Side-chain replacements in an antibody against a Rubisco small subunit

The target is small subunit 3B of Arabidopsis thaliana ribulose bisphosphate carboxylase (Rubisco), the chloroplast enzyme that fixes carbon dioxide. Its site consists of two helical stretches and a short loop, and the binder is an antibody Fv.

Target sequence: CMKVWPPIGKKKFETLSYLPDLSDVELAKEVDYLLRNKWIPCVEFELEHGFVYREHGNTPGYYDGRYWTMWKLPLFGCTDSAQVLKEVEECKKEYPGAFIRIIGFDNTRQVQCISFIAYKPPSFTEA

Starting design: VH: QVQLVQSGAEVKKPGASVKVSCKASGYTYTDNNMHWVRQAPGQGLEWMGYIDMDDGFTKYNEKFKGKATMTSDTSASTAYMELSSLRSDDTAVYYCAREGEDTLALEYWGQGTTVTVSS VL: DIVMTQSPSTLSASVGDRVTITCKASQSVSRFLAWYQQKPGKAPKLLISDASKLASGVPSRFSGSGSGTEFTLTISSLQPDDFATYFCQQSLSSPWTFGQGTKLEIK

Predicted complex (target, then binder):
Amino acid sequence: CMKVWPPIGKKKFETLSYLPDLSDVELAKEVDYLLRNKWIPCVEFELEHGFVYREHGNTPGYYDGRYWTMWKLPLFGCTDSAQVLKEVEECKKEYPGAFIRIIGFDNTRQVQCISFIAYKPPSFTEA
Amino acid sequence: QVQLVQSGAEVKKPGASVKVSCKASGYTYTDNNMHWVRQAPGQGLEWMGYIDMDDGFTKYNEKFKGKATMTSDTSASTAYMELSSLRSDDTAVYYCAREGEDTLALEYWGQGTTVTVSS
Amino acid sequence: DIVMTQSPSTLSASVGDRVTITCKASQSVSRFLAWYQQKPGKAPKLLISDASKLASGVPSRFSGSGSGTEFTLTISSLQPDDFATYFCQQSLSSPWTFGQGTKLEIK
């Protein structure tokens, strides 16, 4: 796994806190979309908040120093959104200060096809 | 306002098939799933599955795989459900239904189509 | 499949009564639970979504509460129009499943 090193001297902005919150219904619909495409869901969490550096009047830089940690294993064979949402809830209980995302893999192409934030921790200050 | 209008009652013999239609009108929602629910006489409700009216994706309750086939005609805003190899225990009222905005609950229902299978 | 169990199966009550119907799920459905009213010969009518959200046009005497595995539908002051069969339904796990129904009868 390649580490991503932050650029020296660049300003650091936490960008995940600005994403819109998905309601429980919206999250369930996103998970359903993932499963109907037959992608493999994987829950990931992140405790060390990453950043986007900015140059030239707030033009975003090109790297985010985040390390996403896999929550258990990919859910091969999963066809029920309830199973995915249960894993998010368990991850939330274990790591209440973490951002949690769900990604979907195309196993035959070994590529990530979708990614969305499932949980933003309440301790993160936005303003 | 959202309206779902279903085809009329059907009486069939065992072994035949039947195709029920459900025409949708008056909707502005992005959710395009049309659900089908059955109710046998004097019984409760059973979810049969849904079809996405835009691309034809289907998800079936496993109990009804092989019995029911859901299709759609997007240009006519009409969903169809075909029941094959009818048996007397397929006698029921069949409803189409759609989800409400920002909910996973069935807010809009057709009037129901009674399918009677008798020898 | 998630089994939804309603109690009571039949409830007799008078106009003006406060009535409560309970729905239990065999495993957590979070707050993805709906309540429907059905009168004979008619399609079901949505009353409550998301465990507690009142559907459009439904009188405020209807309310829902609960989360996880245990849910209630409450009618605060029963009216003549409320005599019907009531169903709960979970929408978290495929297949979506309904409770067996609770028939509310006039006493």
């Amino acid at each position: 796994c390649m580490k991503v090193w932050p650029p020296i001297g660049k300003k650091k902005f936490e960008t995940l806190s600005y994403l819109p919150d998905l309601s429980d219904v919206e999250l369930a619909k996103e998970v359903d979309y993932l499963l109907r495409n037959k992608w493999i869901p994987c829950v990931e969490f992140e405790l060390e908040h990453g950043f986007v550096y900015r140059e030239h009047g707030n033009t975003p830089g090109y790297y985010d120093g985040r390390y996403w940690t896999m929550w258990k294993l990919p859910l091969f064979g999963c066809t029920d959104s309830a199973q995915v949402l249960k894993e998010v809830e368990e991850c939330k209980k274990e790591y209440p200060g973490a951002f949690i995302r769900i990604i979907g893999f195309d196993n035959t192409r070994q590529v990530q096809c979708i990614s969305f934030i499932a949980y933003k921790p309440p301790s993160f200050t936005e303003a | 306002q959202v309206q779902l209008v279903q085809s009329g009652a059907e009486v069939k013999k065992p072994g035949a098939s039947v195709k029920v239609s459900c025409k949708a009108s008056g909707y502005t929602y992005t959710d395009n799933n049309m659900h089908w629910v059955r109710q046998a006489p004097g019984q409760g409700l059973e979810w049969m599955g849904y079809i996405d009216m835009d691309d034809g994706f289907t998800k079936y309750n496993e109990k009804f795989k092989g019995k029911a086939t859901m299709t759609s005609d997007t240009s006519a805003s009409t969903a169809y459900m075909e029941l094959s190899s009818l048996r007397s225990d397929d006698t029921a009222v069949y409803y189409c239904a759609r989800e409400g905005e920002d909910t996973l609950a069935l807010e809009y229902w057709g009037q129901g189509t009674t399918v009677t299978v008798s020898s | 499949d998630i089994v939804m169990t309603q109690s009571p199966s039949t409830l007799s009550a008078s106009v003006g009564d406060r009535v409560t119907i309970t729905c239990k799920a065999s495993q957590s459905v979070s707050r993805f639970l709906a309540w429907y009213q059905q009168k004979p010969g008619k399609a079901p009518k949505l009353l409550i979504s998301d465990a507690s959200k009142l559907a459009s046009g439904v009188p405020s005497r209807f309310s829902g509460s609960g989360s996880g595995t245990e849910f209630t539908l409450t009618i605060s002051s029963l009216q003549p129009d409320d005599f019907a069969t009531y169903f709960c339904q979970q929408s978290l796990s495929s297949p979506w499943t309904f409770g067996q129904g609770t028939k509310l009868e006039i006493k």

Residues are numbered sequentially along each chain, without an antibody numbering scheme. All structures and binding changes here come from computational predictions, and none is measured.

At the start, the heavy chain faces target K29, D32 and R36. The light chain covers target D24, V25 and A28 on the same helix, along with the stretch from D80 to A82. Each candidate is built from and compared with the reference, meaning the best design so far.

The first candidate carries light-chain L92M in CDR-L3, where leucine rests against target A82 and hydrogen-bonds through its backbone to target S81. It would seem that L92M leaves predicted affinity far lower. No reliable pose emerges, so the methionine's contacts are unknown, though a branched leucine may fit here better than a long, flexible chain. The starting design remains the reference.

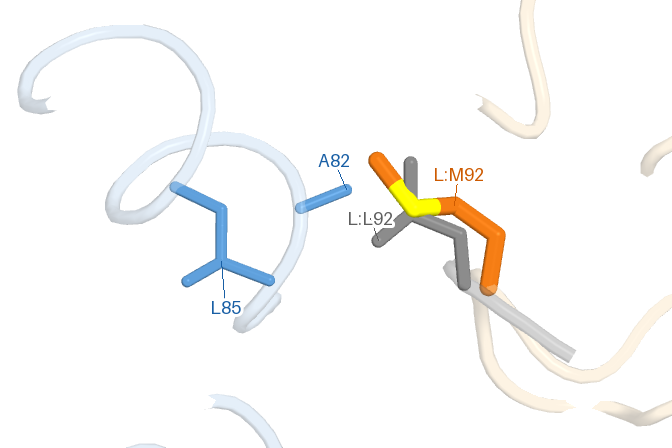
Light-chain L92M near target A82 and L85, with the old side chain gray, the new one orange and target residues blue. Here and below, any dashes link polar atoms that lie close in one sampled model; the text goes by what most predictions agree on, which may be fewer bonds.

Heavy-chain K59I replaces a CDR-H2 lysine that forms a salt bridge with target D32 and a hydrogen bond to the backbone of target T79. Bearing this replacement, the binder is predicted to bind far less strongly. Its placement is uncertain, but isoleucine's side chain can supply neither interaction, which probably explains the loss. Lysine stays.

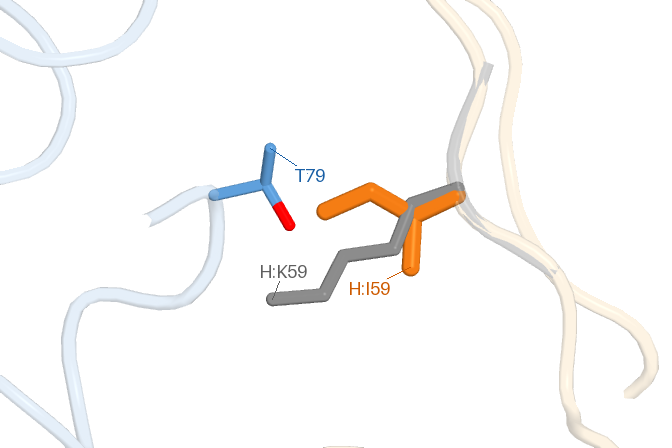
Heavy-chain K59I and target T79, with the old binder overlaid on the new pose.

The next candidate combines heavy-chain F57Y with light-chain P95E. The phenylalanine lies against target R36, while the proline has no consistent target contact. Modelled binding under this pair is impaired, and neither replacement is kept. There is no dependable pose, and this candidate alone cannot show which change is responsible.

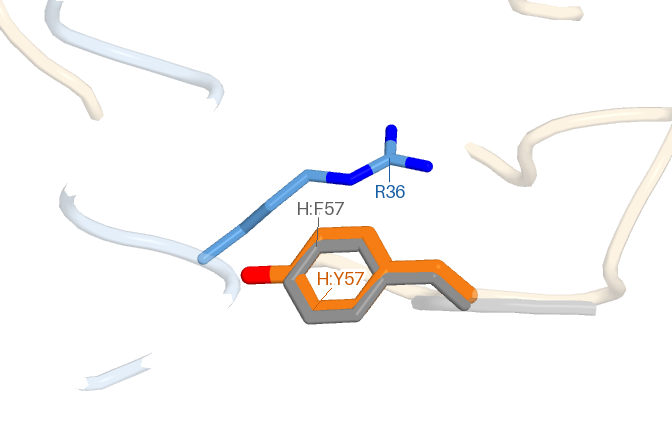
Heavy-chain F57Y beside target R36.

Heavy-chain F57D puts a small acid in place of the ring that touches target R36. The predicted interface after F57D is plausibly as stable as before. The antibody sits differently, however, with the aspartate forming a salt bridge to target K93. The tie therefore says little about how an acid suits the original arrangement, and the reference is unchanged.

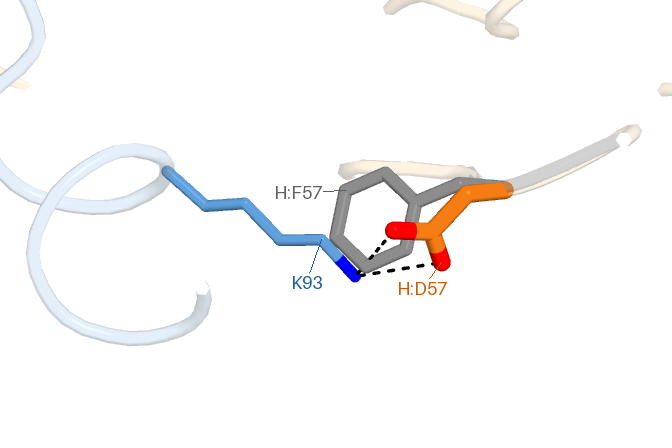
Heavy-chain F57D and target K93, with the old binder overlaid on the new pose.

Heavy-chain D52L exchanges a CDR-H2 aspartate, salt-bridged to target R36, for leucine. Following D52L, the target is expected to be bound far worse than by the reference. The complex cannot be modelled with confidence, but a nonpolar side chain would deprive the arginine of a charge partner. Aspartate is retained.

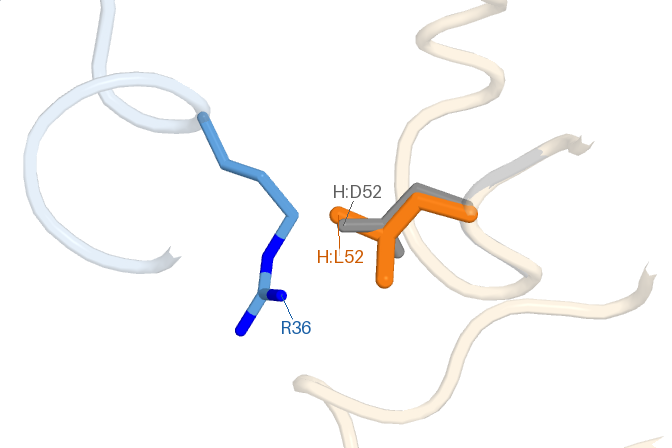
Heavy-chain D52L and target R36, with the old binder overlaid on the new pose.

Heavy-chain F57Y now comes alone, adding a hydroxyl to the ring against target R36. In silico, its affinity is on par with the reference, which stays. Tyrosine keeps the arginine contact, although the salt bridge from heavy-chain E99 to target K29 disappears. This suggests that light-chain P95E caused the earlier pair's decline, perhaps because proline holds CDR-L3 in shape.

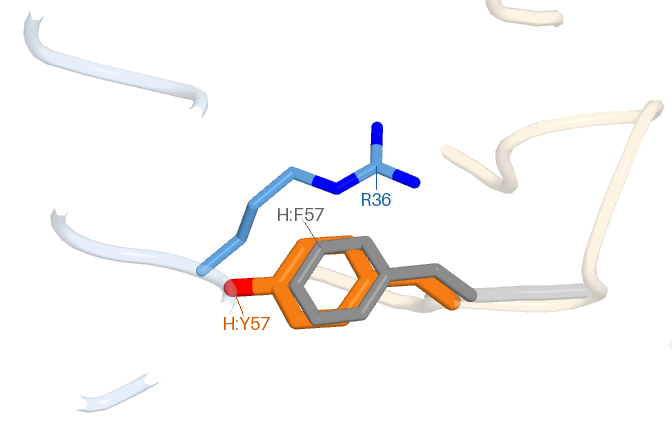
Heavy-chain F57Y as a single replacement, with target R36.

Heavy-chain D55Y alters the other aspartate paired with target R36. The prediction suggests that D55Y leaves affinity far lower, and it is dropped. No trustworthy pose is available, but together with heavy-chain D52L, the result implies that this arginine favors having both acids nearby.

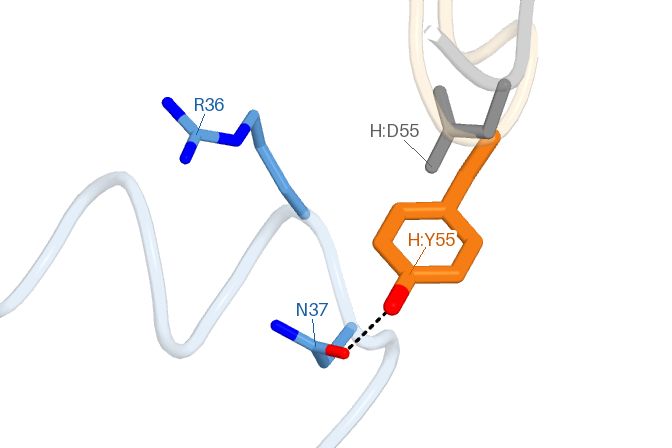
Heavy-chain D55Y and target R36 and N37, with the old binder overlaid on the new pose.

Heavy-chain N33W puts tryptophan in CDR-H1, where asparagine only grazes target R36. Bearing N33W, the antibody is computed to bind much less strongly, so asparagine stays. The pose is unresolved, and one possibility is that the large ring crowds the neighboring loops. A residue with little target contact does not necessarily have room to grow.

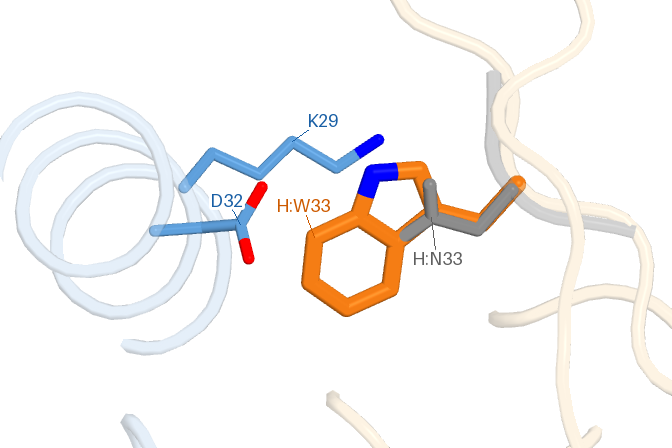
Heavy-chain N33W and target K29 and D32, with the old binder overlaid on the new pose.

Light-chain S94Y enlarges a CDR-L3 serine that makes marginal contact with target D80. Predicted binding under S94Y is severely impaired, and the replacement is discarded. The new contacts cannot be read reliably, though a rigid aromatic ring may be hard to accommodate in this part of the loop.

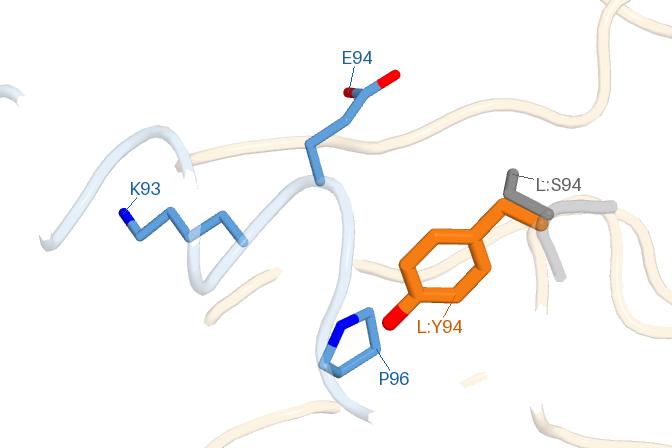
Light-chain S94Y and target K93, E94 and P96, with the old binder overlaid on the new pose.

Another candidate joins heavy-chain F57Y to light-chain S30R. The phenylalanine contacts target R36, and the CDR-L1 serine has no lasting partner on the target. The modelled interface after these replacements is plausibly more stable, and both enter the reference. Tyrosine still lies against R36, while the new arginine rests on target E89 and forms a salt bridge with it. Since F57Y alone makes little difference, the gain probably comes from S30R reaching an acid that serine cannot.

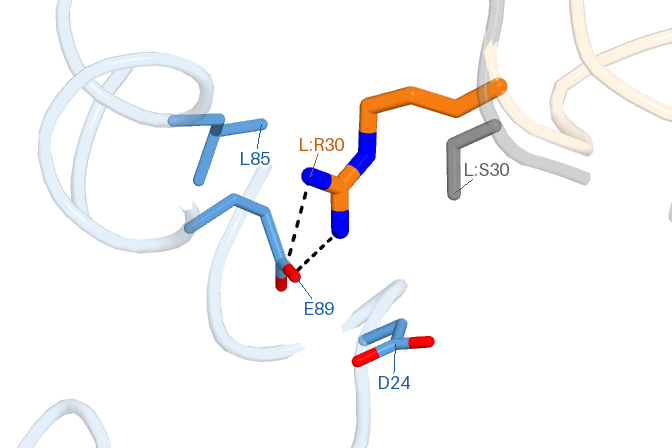
Light-chain S30R with target D24, L85 and E89.

Light-chain S94R returns to the serine that brushes target D80. Following S94R, the target is expected to be bound about as well as by the reference, so serine is kept. The arginine forms a salt bridge with target D32, and light-chain R30 and F32 gain contact with target L85, but heavy-chain Y50 loses its hydrogen bond to D32. These changes may cancel. Tolerance of a flexible arginine also suggests that size alone does not explain the tyrosine result.

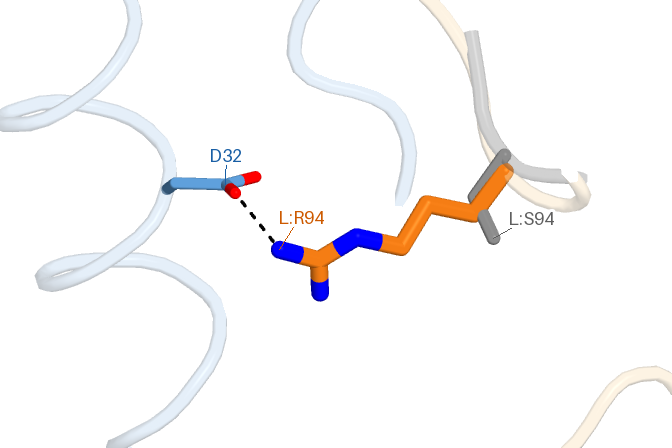
Light-chain S94R with target D32.

Light-chain F32L trims a CDR-L1 side chain that lies across target D24, V25 and A28. In silico, affinity improves over the reference, and F32L is carried forward. Leucine keeps D24 and V25 but gives up A28. Target D24 gains contact with light-chain R30 and a hydrogen bond from the backbone of light-chain R31, while heavy-chain L104 reaches target V25. The smaller residue may let the loops settle closer to the helix. That apparently outweighs losing the heavy-chain E99 bridge to target K29 and the packing of light-chain R30 against target E89.

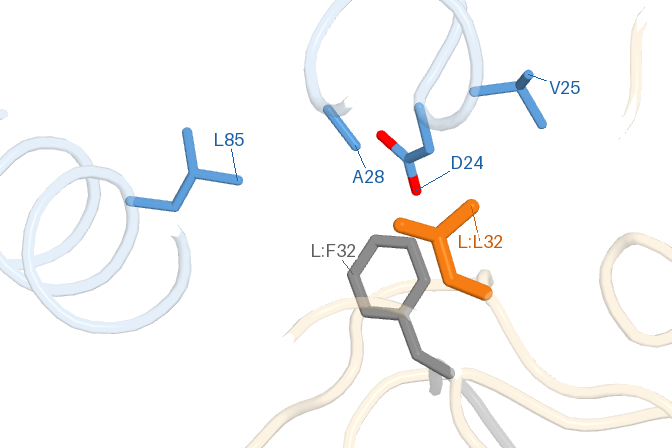
Light-chain F32L with target D24, V25, A28 and L85.

Heavy-chain Y57L makes a similar exchange at the ring lying against target R36. It would seem that Y57L leaves computed affinity lower, so tyrosine stays. Leucine scarcely reaches the arginine, heavy-chain D55 loses its bridge to it, and light-chain R31 loses its backbone bond to target D24. New contacts from heavy-chain Y50 to R36 and a restored bridge from heavy-chain E99 to target K29 do not appear to compensate. In this pose, a flat ring may help hold the arginine beside its acidic partners.

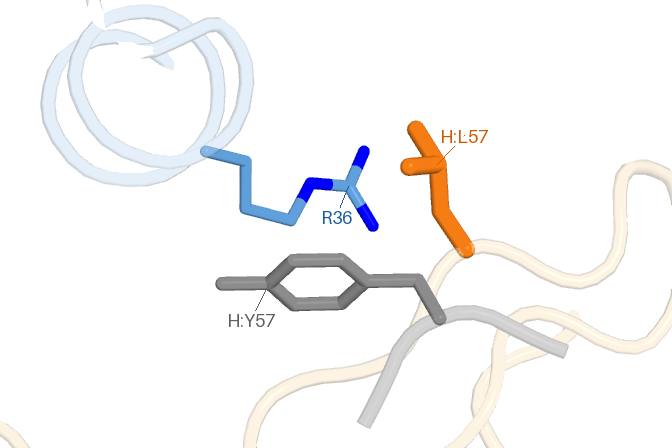
Heavy-chain Y57L with target R36.

Light-chain R31S shortens a residue that hydrogen-bonds to target D24 through its backbone. Bearing R31S, the binder is predicted to bind slightly more strongly, and it becomes the reference. Serine preserves the backbone bond, adds a side-chain hydrogen bond and nestles against D24. A short hydroxyl group seems better placed for this nearby acid than the distant charged tip of arginine.

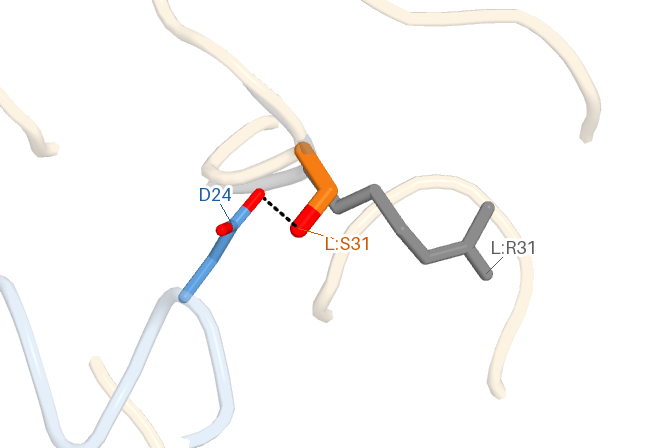
Light-chain R31S with target D24.

Heavy-chain Y57E comes together with light-chain R30N. The tyrosine rests on target R36, while the arginine by now touches target D24 and L85 and forms salt bridges with D24 and E89. Modelled binding under this pair is greatly impaired, and neither is adopted. Glutamate bridges to R36, but asparagine only skims the arginine's former partners. Heavy-chain D55 and K59 lose their salt bridges, and light-chain D50 approaches the like-charged target D24, although light-chain L92 gains contacts. The added net negative charge may suit this acid-rich site poorly, but the two replacements cannot be judged separately.

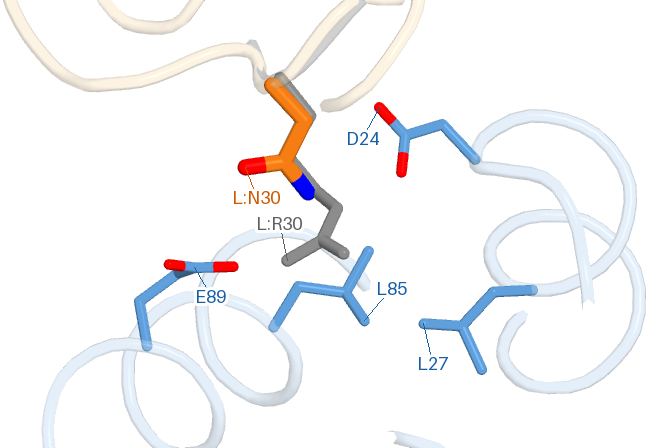
Light-chain R30N with target D24, L27, L85 and E89.

Light-chain R30Y is paired with light-chain S93M, replacing the arginine that bridges target D24 and E89 and a serine that hydrogen-bonds to target D80. The predicted interface after these replacements is plausibly far less stable, and the reference stands. Tyrosine lies against target L85 and E89 and hydrogen-bonds to the backbone of L85 and K86, while methionine simply touches D80. Some contacts form elsewhere, but heavy-chain K59 loses its bridge to target D32. Trading charge pairs for packing may be costly, though neither replacement can take the blame alone.

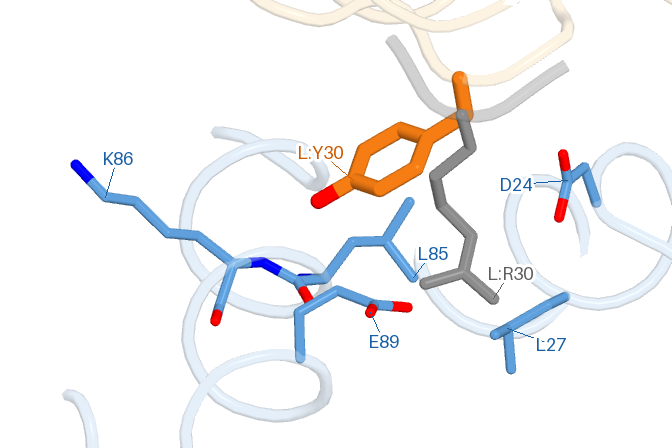
Light-chain R30Y with target D24, L27, L85, K86 and E89.

The best design overall carries heavy-chain F57Y and light-chain S30R, R31S and F32L. Its predicted binding is far better than that of the starting design, and its interface is modelled with moderate confidence.

Final design: VH: QVQLVQSGAEVKKPGASVKVSCKASGYTYTDNNMHWVRQAPGQGLEWMGYIDMDDGYTKYNEKFKGKATMTSDTSASTAYMELSSLRSDDTAVYYCAREGEDTLALEYWGQGTTVTVSS VL: DIVMTQSPSTLSASVGDRVTITCKASQSVRSLLAWYQQKPGKAPKLLISDASKLASGVPSRFSGSGSGTEFTLTISSLQPDDFATYFCQQSLSSPWTFGQGTKLEIK

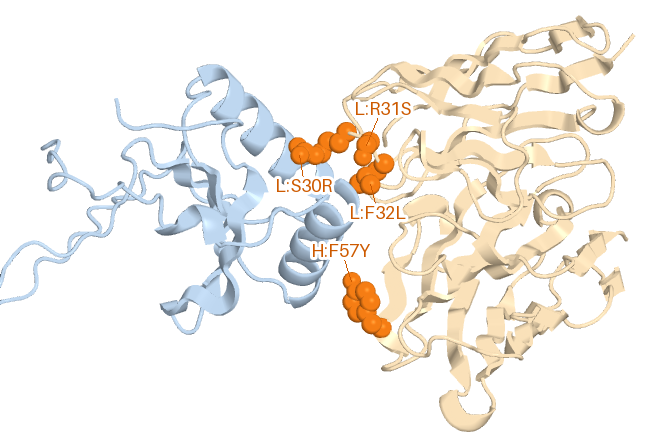
The whole final complex, with the target pale blue, the binder pale orange and side chains that differ from the start as orange spheres.

On the heavy chain, the predictions favor acids at 52 and 55 and an aromatic ring at 57, all gathered around target R36. Phenylalanine and tyrosine serve about equally there, while aspartate matches them only in a different pose. Heavy-chain K59 supplies a positive partner for target D32, and heavy-chain L104 provides nonpolar contact with target V25 and K29.

On the light chain, they favor a long, positive side chain at 30 for target D24 and E89, a small hydrogen-bond donor at 31, and leucine over phenylalanine at 32. Light-chain L92 and S93 complete the interface at target A82 and D80. The predictions argue against removing the CDR-H2 charges, placing large rings at heavy-chain 33 or light-chain 94, and using leucine at heavy-chain 57 or methionine at light-chain 92. With less certainty, because the evidence comes from paired replacements, they also favor leaving light-chain R30, S93 and P95 in place.